Recognition of a PrcB C-terminal domain by an antibody Fv

A phenylalanine stood apart at the site studied here, lying on a strand while the other site residues lay in loops. It belonged to the target, a PrcB C-terminal domain-containing protein from Polaribacter, whose sequence here may represent only one domain.

Target sequence: MKTIIIFIFSIALLGCPKNVEGSFTNISKGNLFGNGSEGFIKENIVISSKSEWLLFLTKVDATNKVSKKFKKSINFSKETIVVAVDKVRNTGGFSIEIIEVLIEKNRLLIKVKSTAPKTFDMVTMAVMQPYHIIKIKNTNKKIKFLEQ

Starting antibody Fv: VH: QVQLTESGPGLVAPSQSLSITCTVSGFSLTSYRVHWVRQPPGKGLEWLVVILIDDRTYYNSALKSRLSISKDNSKSQVFLKMNSLQTDDTAMYYCARNPYMDYWGQGTTLTVSS VL: DIELTQSPATLSVTPGDSVSLSCRASQSINRILHWYQQKSHESPRLLIKYASTRESGIPSRFSGSGSGTDFTLSINSVETEDFGMYFCQQGQTSLPTFGGGTKLEIK

Backbone model:
Amino acid sequence: MKTIIIFIFSIALLGCPKNVEGSFTNISKGNLFGNGSEGFIKENIVISSKSEWLLFLTKVDATNKVSKKFKKSINFSKETIVVAVDKVRNTGGFSIEIIEVLIEKNRLLIKVKSTAPKTFDMVTMAVMQPYHIIKIKNTNKKIKFLEQ
Amino acid sequence: QVQLTESGPGLVAPSQSLSITCTVSGFSLTSYRVHWVRQPPGKGLEWLVVILIDDRTYYNSALKSRLSISKDNSKSQVFLKMNSLQTDDTAMYYCARNPYMDYWGQGTTLTVSS
Amino acid sequence: DIELTQSPATLSVTPGDSVSLSCRASQSINRILHWYQQKSHESPRLLIKYASTRESGIPSRFSGSGSGTDFTLSINSVETEDFGMYFCQQGQTSLPTFGGGTKLEIK
Repeated sequence: MKTIIIFIFSIALLGCPKNVEGSFTNISKGNLFGNGSEGFIKENIVISSKSEWLLFLTKVDATNKVSKKFKKSINFSKETIVVAVDKVRNTGGFSIEIIEVLIEKNRLLIKVKSTAPKTFDMVTMAVMQPYHIIKIKNTNKKIKFLEQ
Repeated sequence: QVQLTESGPGLVAPSQSLSITCTVSGFSLTSYRVHWVRQPPGKGLEWLVVILIDDRTYYNSALKSRLSISKDNSKSQVFLKMNSLQTDDTAMYYCARNPYMDYWGQGTTLTVSS
Repeated sequence: DIELTQSPATLSVTPGDSVSLSCRASQSINRILHWYQQKSHESPRLLIKYASTRESGIPSRFSGSGSGTDFTLSINSVETEDFGMYFCQQGQTSLPTFGGGTKLEIK
């Protein structure tokens, strides 16, 4: 028993997986109400500077003042913002979520999951556009998005 | 150019069924949802049902056992059926598009009388 | 179901007056509230969507405000063509509902 546990632990230390789970902090996850008048398409956005962040805030607040809910304490010397924006949806019940950040040898892989309502789910009867905003530590690796 | 037009039977006896048709032009039923809304004489608006572009349907909870909605995208028509009519179903019946109903039909009157 | 309570039921005014019509929701509906005008013998007409966004072609004397449970339609300097019924409608849930309406009539 104890020898098998030590062996499993030793293998884990010596044979570390090529992928390492990275941490990220949620800034905001929600919906932009309306017909997509802010001008976002389905896209993923990397924001690496205060000037880019301020431009993004102006755009996201064009018809919805959603940035009031954001955690605005961002240090761009150490931190990068990542945004996932879904397409404009005809109802509520859709979401988009950054679910995982993986540190790979040559890249940072960011997994993005889209969820649709089930046939009988009760949903908001509004046109809306889901989004998710996170912050991560700065990286020199290329950022790649994987849609799930 | 956007237009919705309701057509129905006008007068129906109690316990019978209503069938009314909304014919649309200037837009596609693959791009816009259609609602049915009624208004009893001298009263307010009552939402009945919606059919979405992906065929999901949602019904007024008090009336859902008597209501059905369907559509034919190729004919640009939405169909409302209501069973077991009573005199208090007497109303103007409208179809309207979008969740914020930007276009409405002129309405068709249903009178339920013996 | 979400109940919308409109007040007052009737508002008697002289052309040129400025008025406010109230719509109160039984629970939060965020900003997902729409306002309609219905003149005698006509279909409803969309005025305001998402609480405050004026529909194209609607005069600037119409404005909307509010969020959560309390919403207001304002008409600055009422004109004779503004008399009629006003309805609010929520879309926060899968089951949209209308308020009971406010009648705007000449004094």

All structures and changes in binding were computed, and none was measured in the laboratory. Residues were numbered sequentially along each chain, without an antibody numbering scheme. Each candidate was made from, and compared with, the best design so far, called the template. The first template was the starting Fv, which had no reliably modelled position on the target.

As a variant of the template, light-chain p.Ile32Leu/p.Leu95Tyr was predicted to be about as effective a binder. The mutations reshaped a hydrophobic side chain in CDR-L1 and introduced an aromatic ring in CDR-L3. The binding arrangement remained uncertain, and neither was kept.

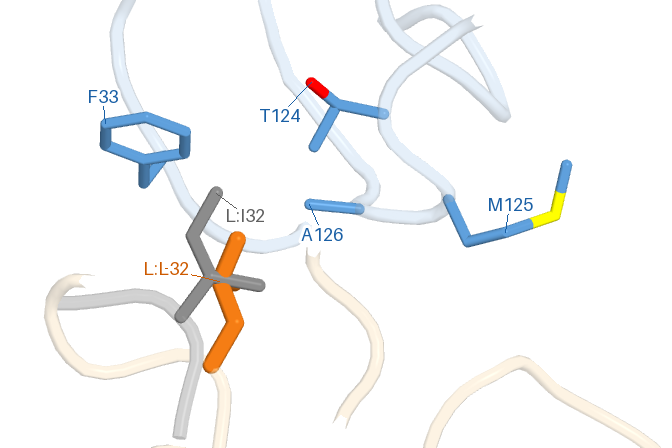
Light-chain p.Ile32Leu, with the old side chain in gray, the new one in orange, and target Phe33, Thr124, Met125 and Ala126 in blue. Only one of the repeated predictions is pictured each time, with dashes for its possible hydrogen bonds; the text follows the consensus of the predictions, so the two can differ.

For light-chain p.Arg31Gln, the prediction was roughly unchanged binding. Replacing a positive charge in CDR-L1 with a neutral amide left the placement unresolved, and the template stood.

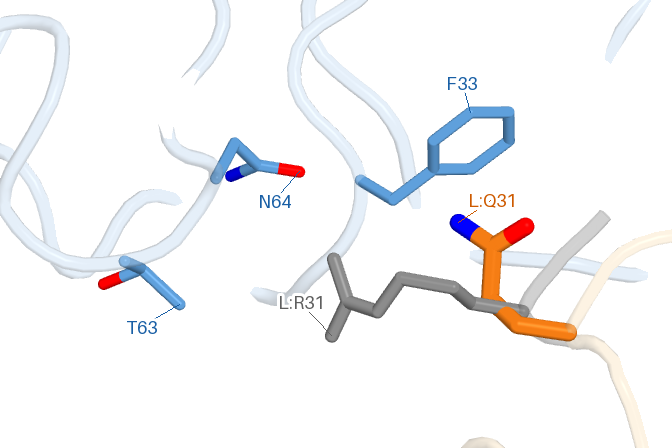
Light-chain p.Arg31Gln with target Phe33, Thr63 and Asn64.

Against the template, light-chain p.Arg31Ile/p.Ser94Glu lost on predicted affinity. CDR-L1 gave up a positive charge and CDR-L3 acquired a negative one, but no dependable contacts were available to explain the decline.

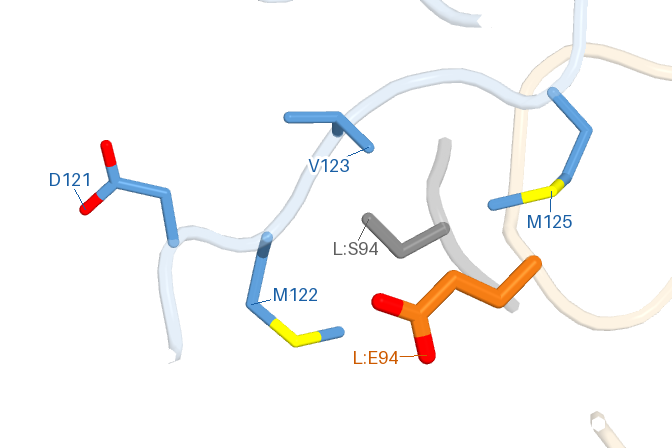
Light-chain p.Ser94Glu with target Asp121, Met122, Val123 and Met125.

Next to the template, heavy-chain p.Tyr58Gly with light-chain p.Pro96Tyr was expected to bind worse. This candidate removed a ring from CDR-H2 and replaced a rigid proline in CDR-L3. Either change could have altered loop shape, although the uncertain model could not settle this.

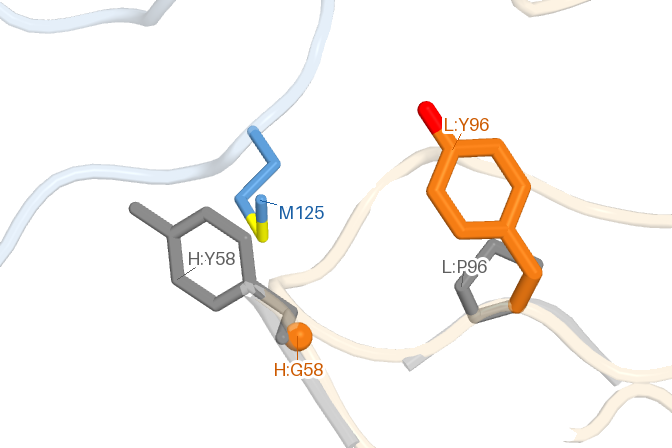
Heavy-chain p.Tyr58Gly and light-chain p.Pro96Tyr with target Met125, the old binder overlaid on the new pose.

Heavy-chain p.Tyr58Leu with light-chain p.Ile32Thr gave a weaker predicted binder. CDR-H2 again lost its tyrosine, while CDR-L1 became more polar. With no settled complex, their effects could not be separated.

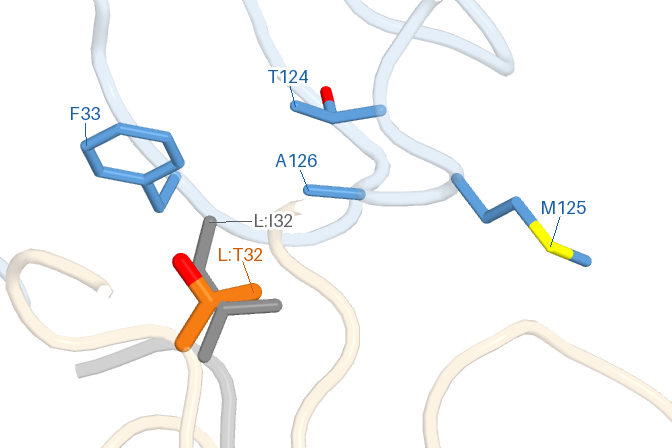
Light-chain p.Ile32Thr with target Phe33, Thr124, Met125 and Ala126.

For heavy-chain p.Leu52Phe, the computed result was poorer binding. The mutation put a bulkier, flatter side chain in CDR-H2, but the placement was too uncertain to reveal a cause.

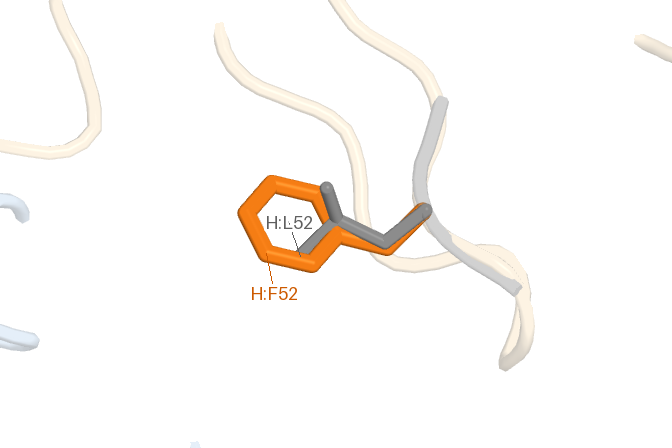
Heavy-chain p.Leu52Phe, the old binder overlaid on the new pose, with no target residue near enough to be drawn.

Against the template, heavy-chain p.Pro99Leu fell behind in predicted affinity. Removing proline may have loosened CDR-H3, though there were no trustworthy contacts to support this. The starting Fv remained the template.

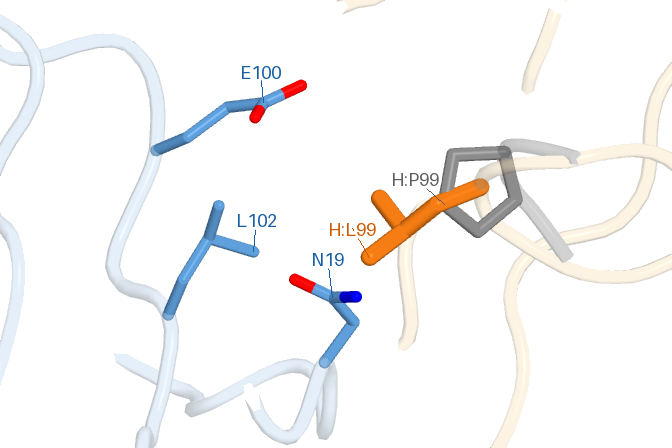
Heavy-chain p.Pro99Leu with target Asn19, Glu100 and Leu102, the old binder overlaid on the new pose.

Next to the template, heavy-chain p.Tyr32Thr with light-chain p.Tyr50Leu was predicted to bind far better, and a well-defined complex emerged. Light-chain Leu50, in CDR-L2, rested against target Phe33 and Gly34, where an aliphatic side chain could plausibly fit beside the ring and the exposed glycine backbone. Heavy-chain Thr32, in CDR-H1, made no persistent target contact. Removing either tyrosine might have made room for this arrangement, so the gain belonged to the pair. Both mutations entered the template.

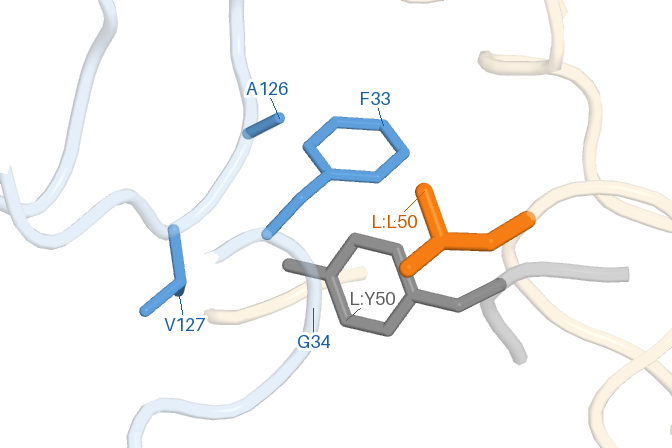
Light-chain p.Tyr50Leu with target Phe33, Gly34, Ala126 and Val127.

As a variant of the new template, light-chain p.Gly91Lys was a weaker binder in the model. The CDR-L3 glycine had formed a backbone-to-backbone hydrogen bond with target Met125. Lysine preserved it, packed on Met125 and added bonds from its own backbone to target Thr124 and Ala126. Heavy-chain Arg56 also gained a hydrogen bond to target Thr91, and light-chain Pro96 reached Met125. However, heavy-chain Tyr100 lost its hydrogen bonds to the backbone of target Gly34 and Val127, along with its packing on Ala126. The long side chain may have shifted the interface at the expense of a more valuable anchor, and the glycine was retained.

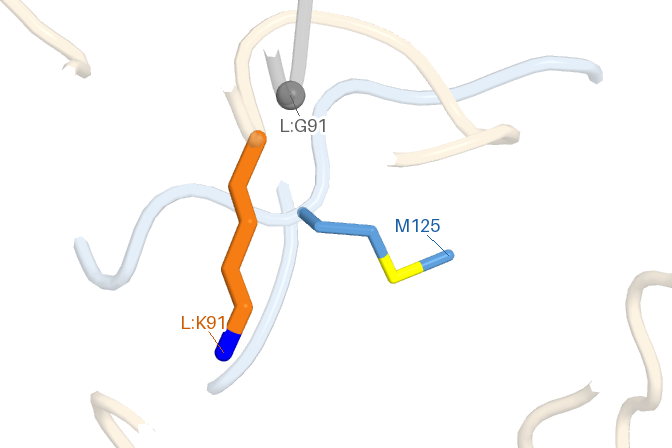
Light-chain p.Gly91Lys with target Met125.

For light-chain p.Arg31Val/p.Gln92Thr, the prediction was much weaker binding. Arg31 had packed on target Phe33 and hydrogen-bonded to target Asn64, whereas valine kept only the packing. In CDR-L3, the backbone of Gln92 had bonded to target Thr124, but threonine merely grazed Val123 and Thr124. Although light-chain Pro96 gained target Met125, heavy-chain Leu52 lost it, heavy-chain Arg56 left target Thr119, and light-chain Leu50 left target Gly34. Side chains that branch close to the backbone may have disturbed the seating of the loops, but neither mutation could be blamed alone. Both were discarded.

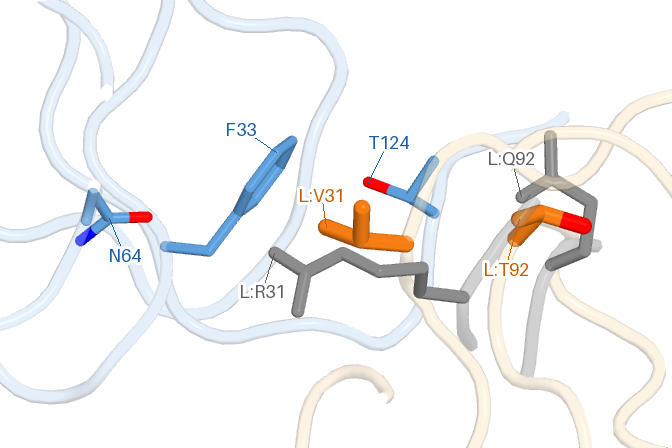
Light-chain p.Arg31Val/p.Gln92Thr with target Phe33, Asn64 and Thr124.

Against the template, heavy-chain p.Arg33Asn with light-chain p.Arg31Gln won on predicted affinity. Heavy-chain Arg33, in CDR-H1, had bonded to the backbone of target Asn90 and packed on target Met125, while asparagine only brushed Asn90, Thr91 and Met125. Light-chain Gln31 stayed on target Phe33 without the bond to Asn64. Heavy-chain Leu52 and Tyr58 also lost their packing on Met125, so the contacts did not account for the gain. Shedding positive charge may have suited this largely uncharged site. The light-chain mutation had made little difference alone, but in a poorly placed template, which left the credit undivided. Both were carried forward.

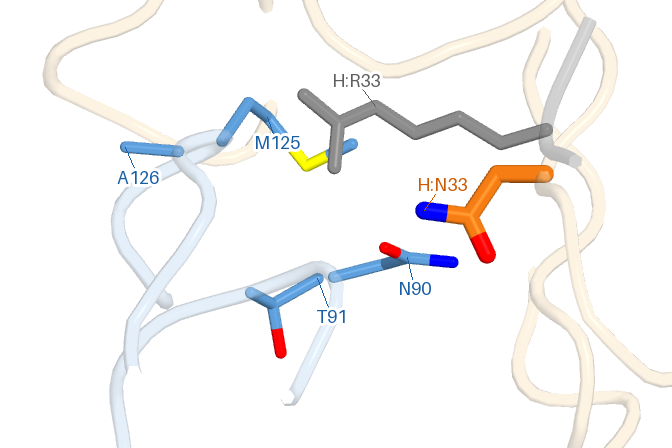
Heavy-chain p.Arg33Asn with target Asn90, Thr91, Met125 and Ala126.

Next to that template, heavy-chain p.Pro99Ser with light-chain p.Thr93Arg was computed to bind worse. Pro99 had packed on target Val127, whereas serine bonded to the backbone of target Asn90 and lay against Met125 and Ala126. In CDR-L3, Arg93 touched the target only lightly, as threonine had. Heavy-chain Tyr58 regained target Met125, but light-chain Gln31 lost target Phe33 and light-chain Leu50 lost target Gly34. A more flexible CDR-H3 or the added charge may have shifted the Fv, and neither mutation was kept.

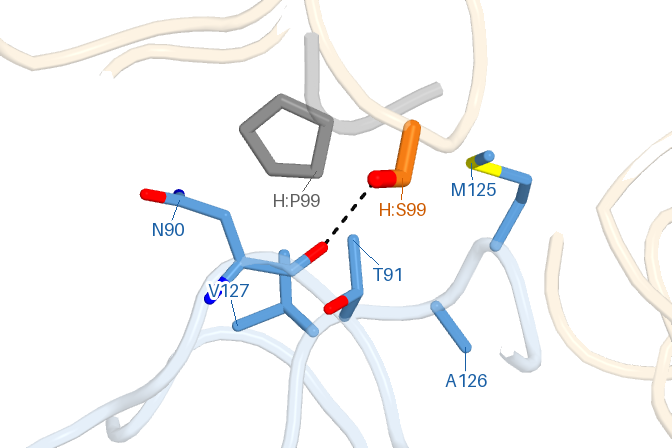
Heavy-chain p.Pro99Ser with target Asn90, Thr91, Met125, Ala126 and Val127.

As a variant of the template, light-chain p.Lys49Tyr was predicted to be a stronger binder. At this framework position beside CDR-L2, lysine had made only glancing contact with target Asn35, while tyrosine formed a hydrogen bond to it. The stiffer, neutral side chain probably presented a polar partner more steadily. This single mutation joined the template.

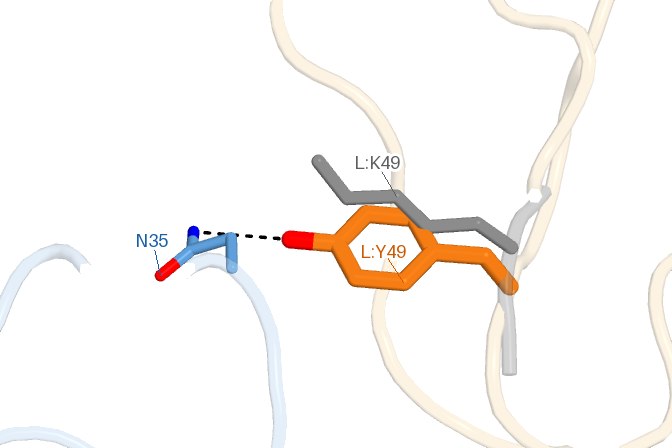
Light-chain p.Lys49Tyr with target Asn35.

For heavy-chain p.Leu52Arg, the modelled outcome was far poorer binding. Leucine had packed on target Thr91, but arginine only skimmed Thr91 and Val123. Across the interface, light-chain Ile32 gained target Ala126 while light-chain Gln31 lost target Phe33. Together with the earlier, less informative phenylalanine substitution, this suggested a position suited to a compact aliphatic side chain. Leucine was retained.

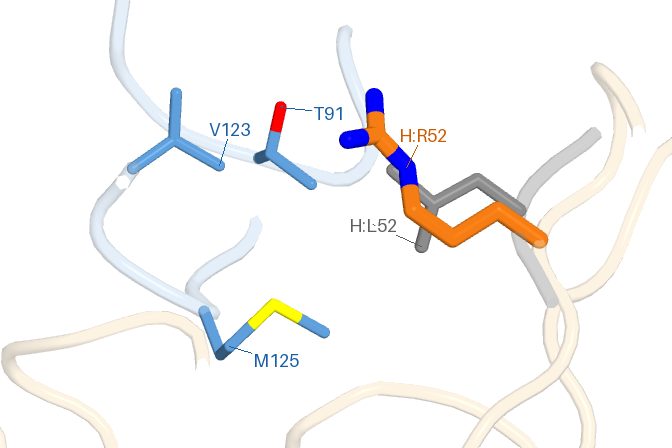
Heavy-chain p.Leu52Arg with target Thr91, Val123 and Met125.

The best design overall carried heavy-chain p.Tyr32Thr/p.Arg33Asn and light-chain p.Arg31Gln/p.Lys49Tyr/p.Tyr50Leu. It was predicted to bind far better than the starting Fv, through a confidently modelled interface.

Final antibody Fv: VH: QVQLTESGPGLVAPSQSLSITCTVSGFSLTSTNVHWVRQPPGKGLEWLVVILIDDRTYYNSALKSRLSISKDNSKSQVFLKMNSLQTDDTAMYYCARNPYMDYWGQGTTLTVSS VL: DIELTQSPATLSVTPGDSVSLSCRASQSINQILHWYQQKSHESPRLLIYLASTRESGIPSRFSGSGSGTDFTLSINSVETEDFGMYFCQQGQTSLPTFGGGTKLEIK

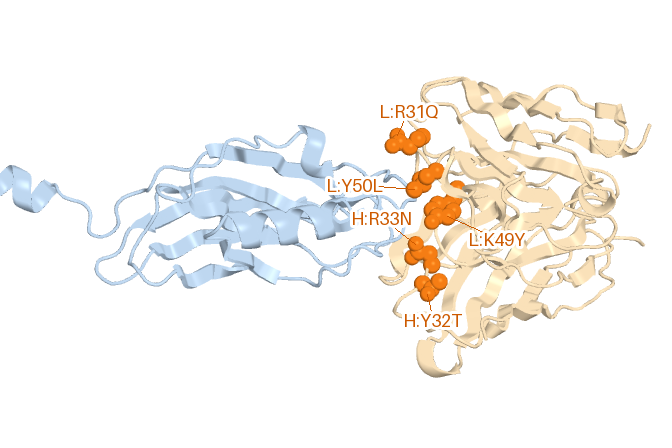
The whole final complex, with the target in pale blue, the binder in pale orange and the side chains that differ from the start as orange spheres.

The predictions favored a binder that covered target Phe33 with light-chain Gln31, Ile32 and the aliphatic Leu50, and offered target Asn35 a neutral hydrogen-bonding partner in light-chain Tyr49. Along target Val123 to Met125, they favored backbone hydrogen bonds from light-chain Gly91, Gln92 and Ser94, with light-chain Leu95 packed on target Met122. Heavy-chain Tyr100 bridged the backbones of target Gly34 and Val127, and joined the rigid heavy-chain Pro99 against target Ala126 and Val127. Heavy-chain Leu52 supplied compact packing on target Thr91, beside a bond from the backbone of heavy-chain Ser31 to target Asn90. Heavy-chain Arg56 lay on target Pro117 and Thr119, while heavy-chain Tyr58 bonded to the backbone of target Asp121 and covered Met122 and Val123.

Smaller neutral residues at heavy-chain 32 and 33 were favored, though only in combination with other mutations. The predictions argued against lysine at light-chain 91, arginine or phenylalanine at heavy-chain 52, and replacing heavy-chain Pro99. New contacts were generally a poor exchange when they came with a looser hold on target Phe33 and Gly34.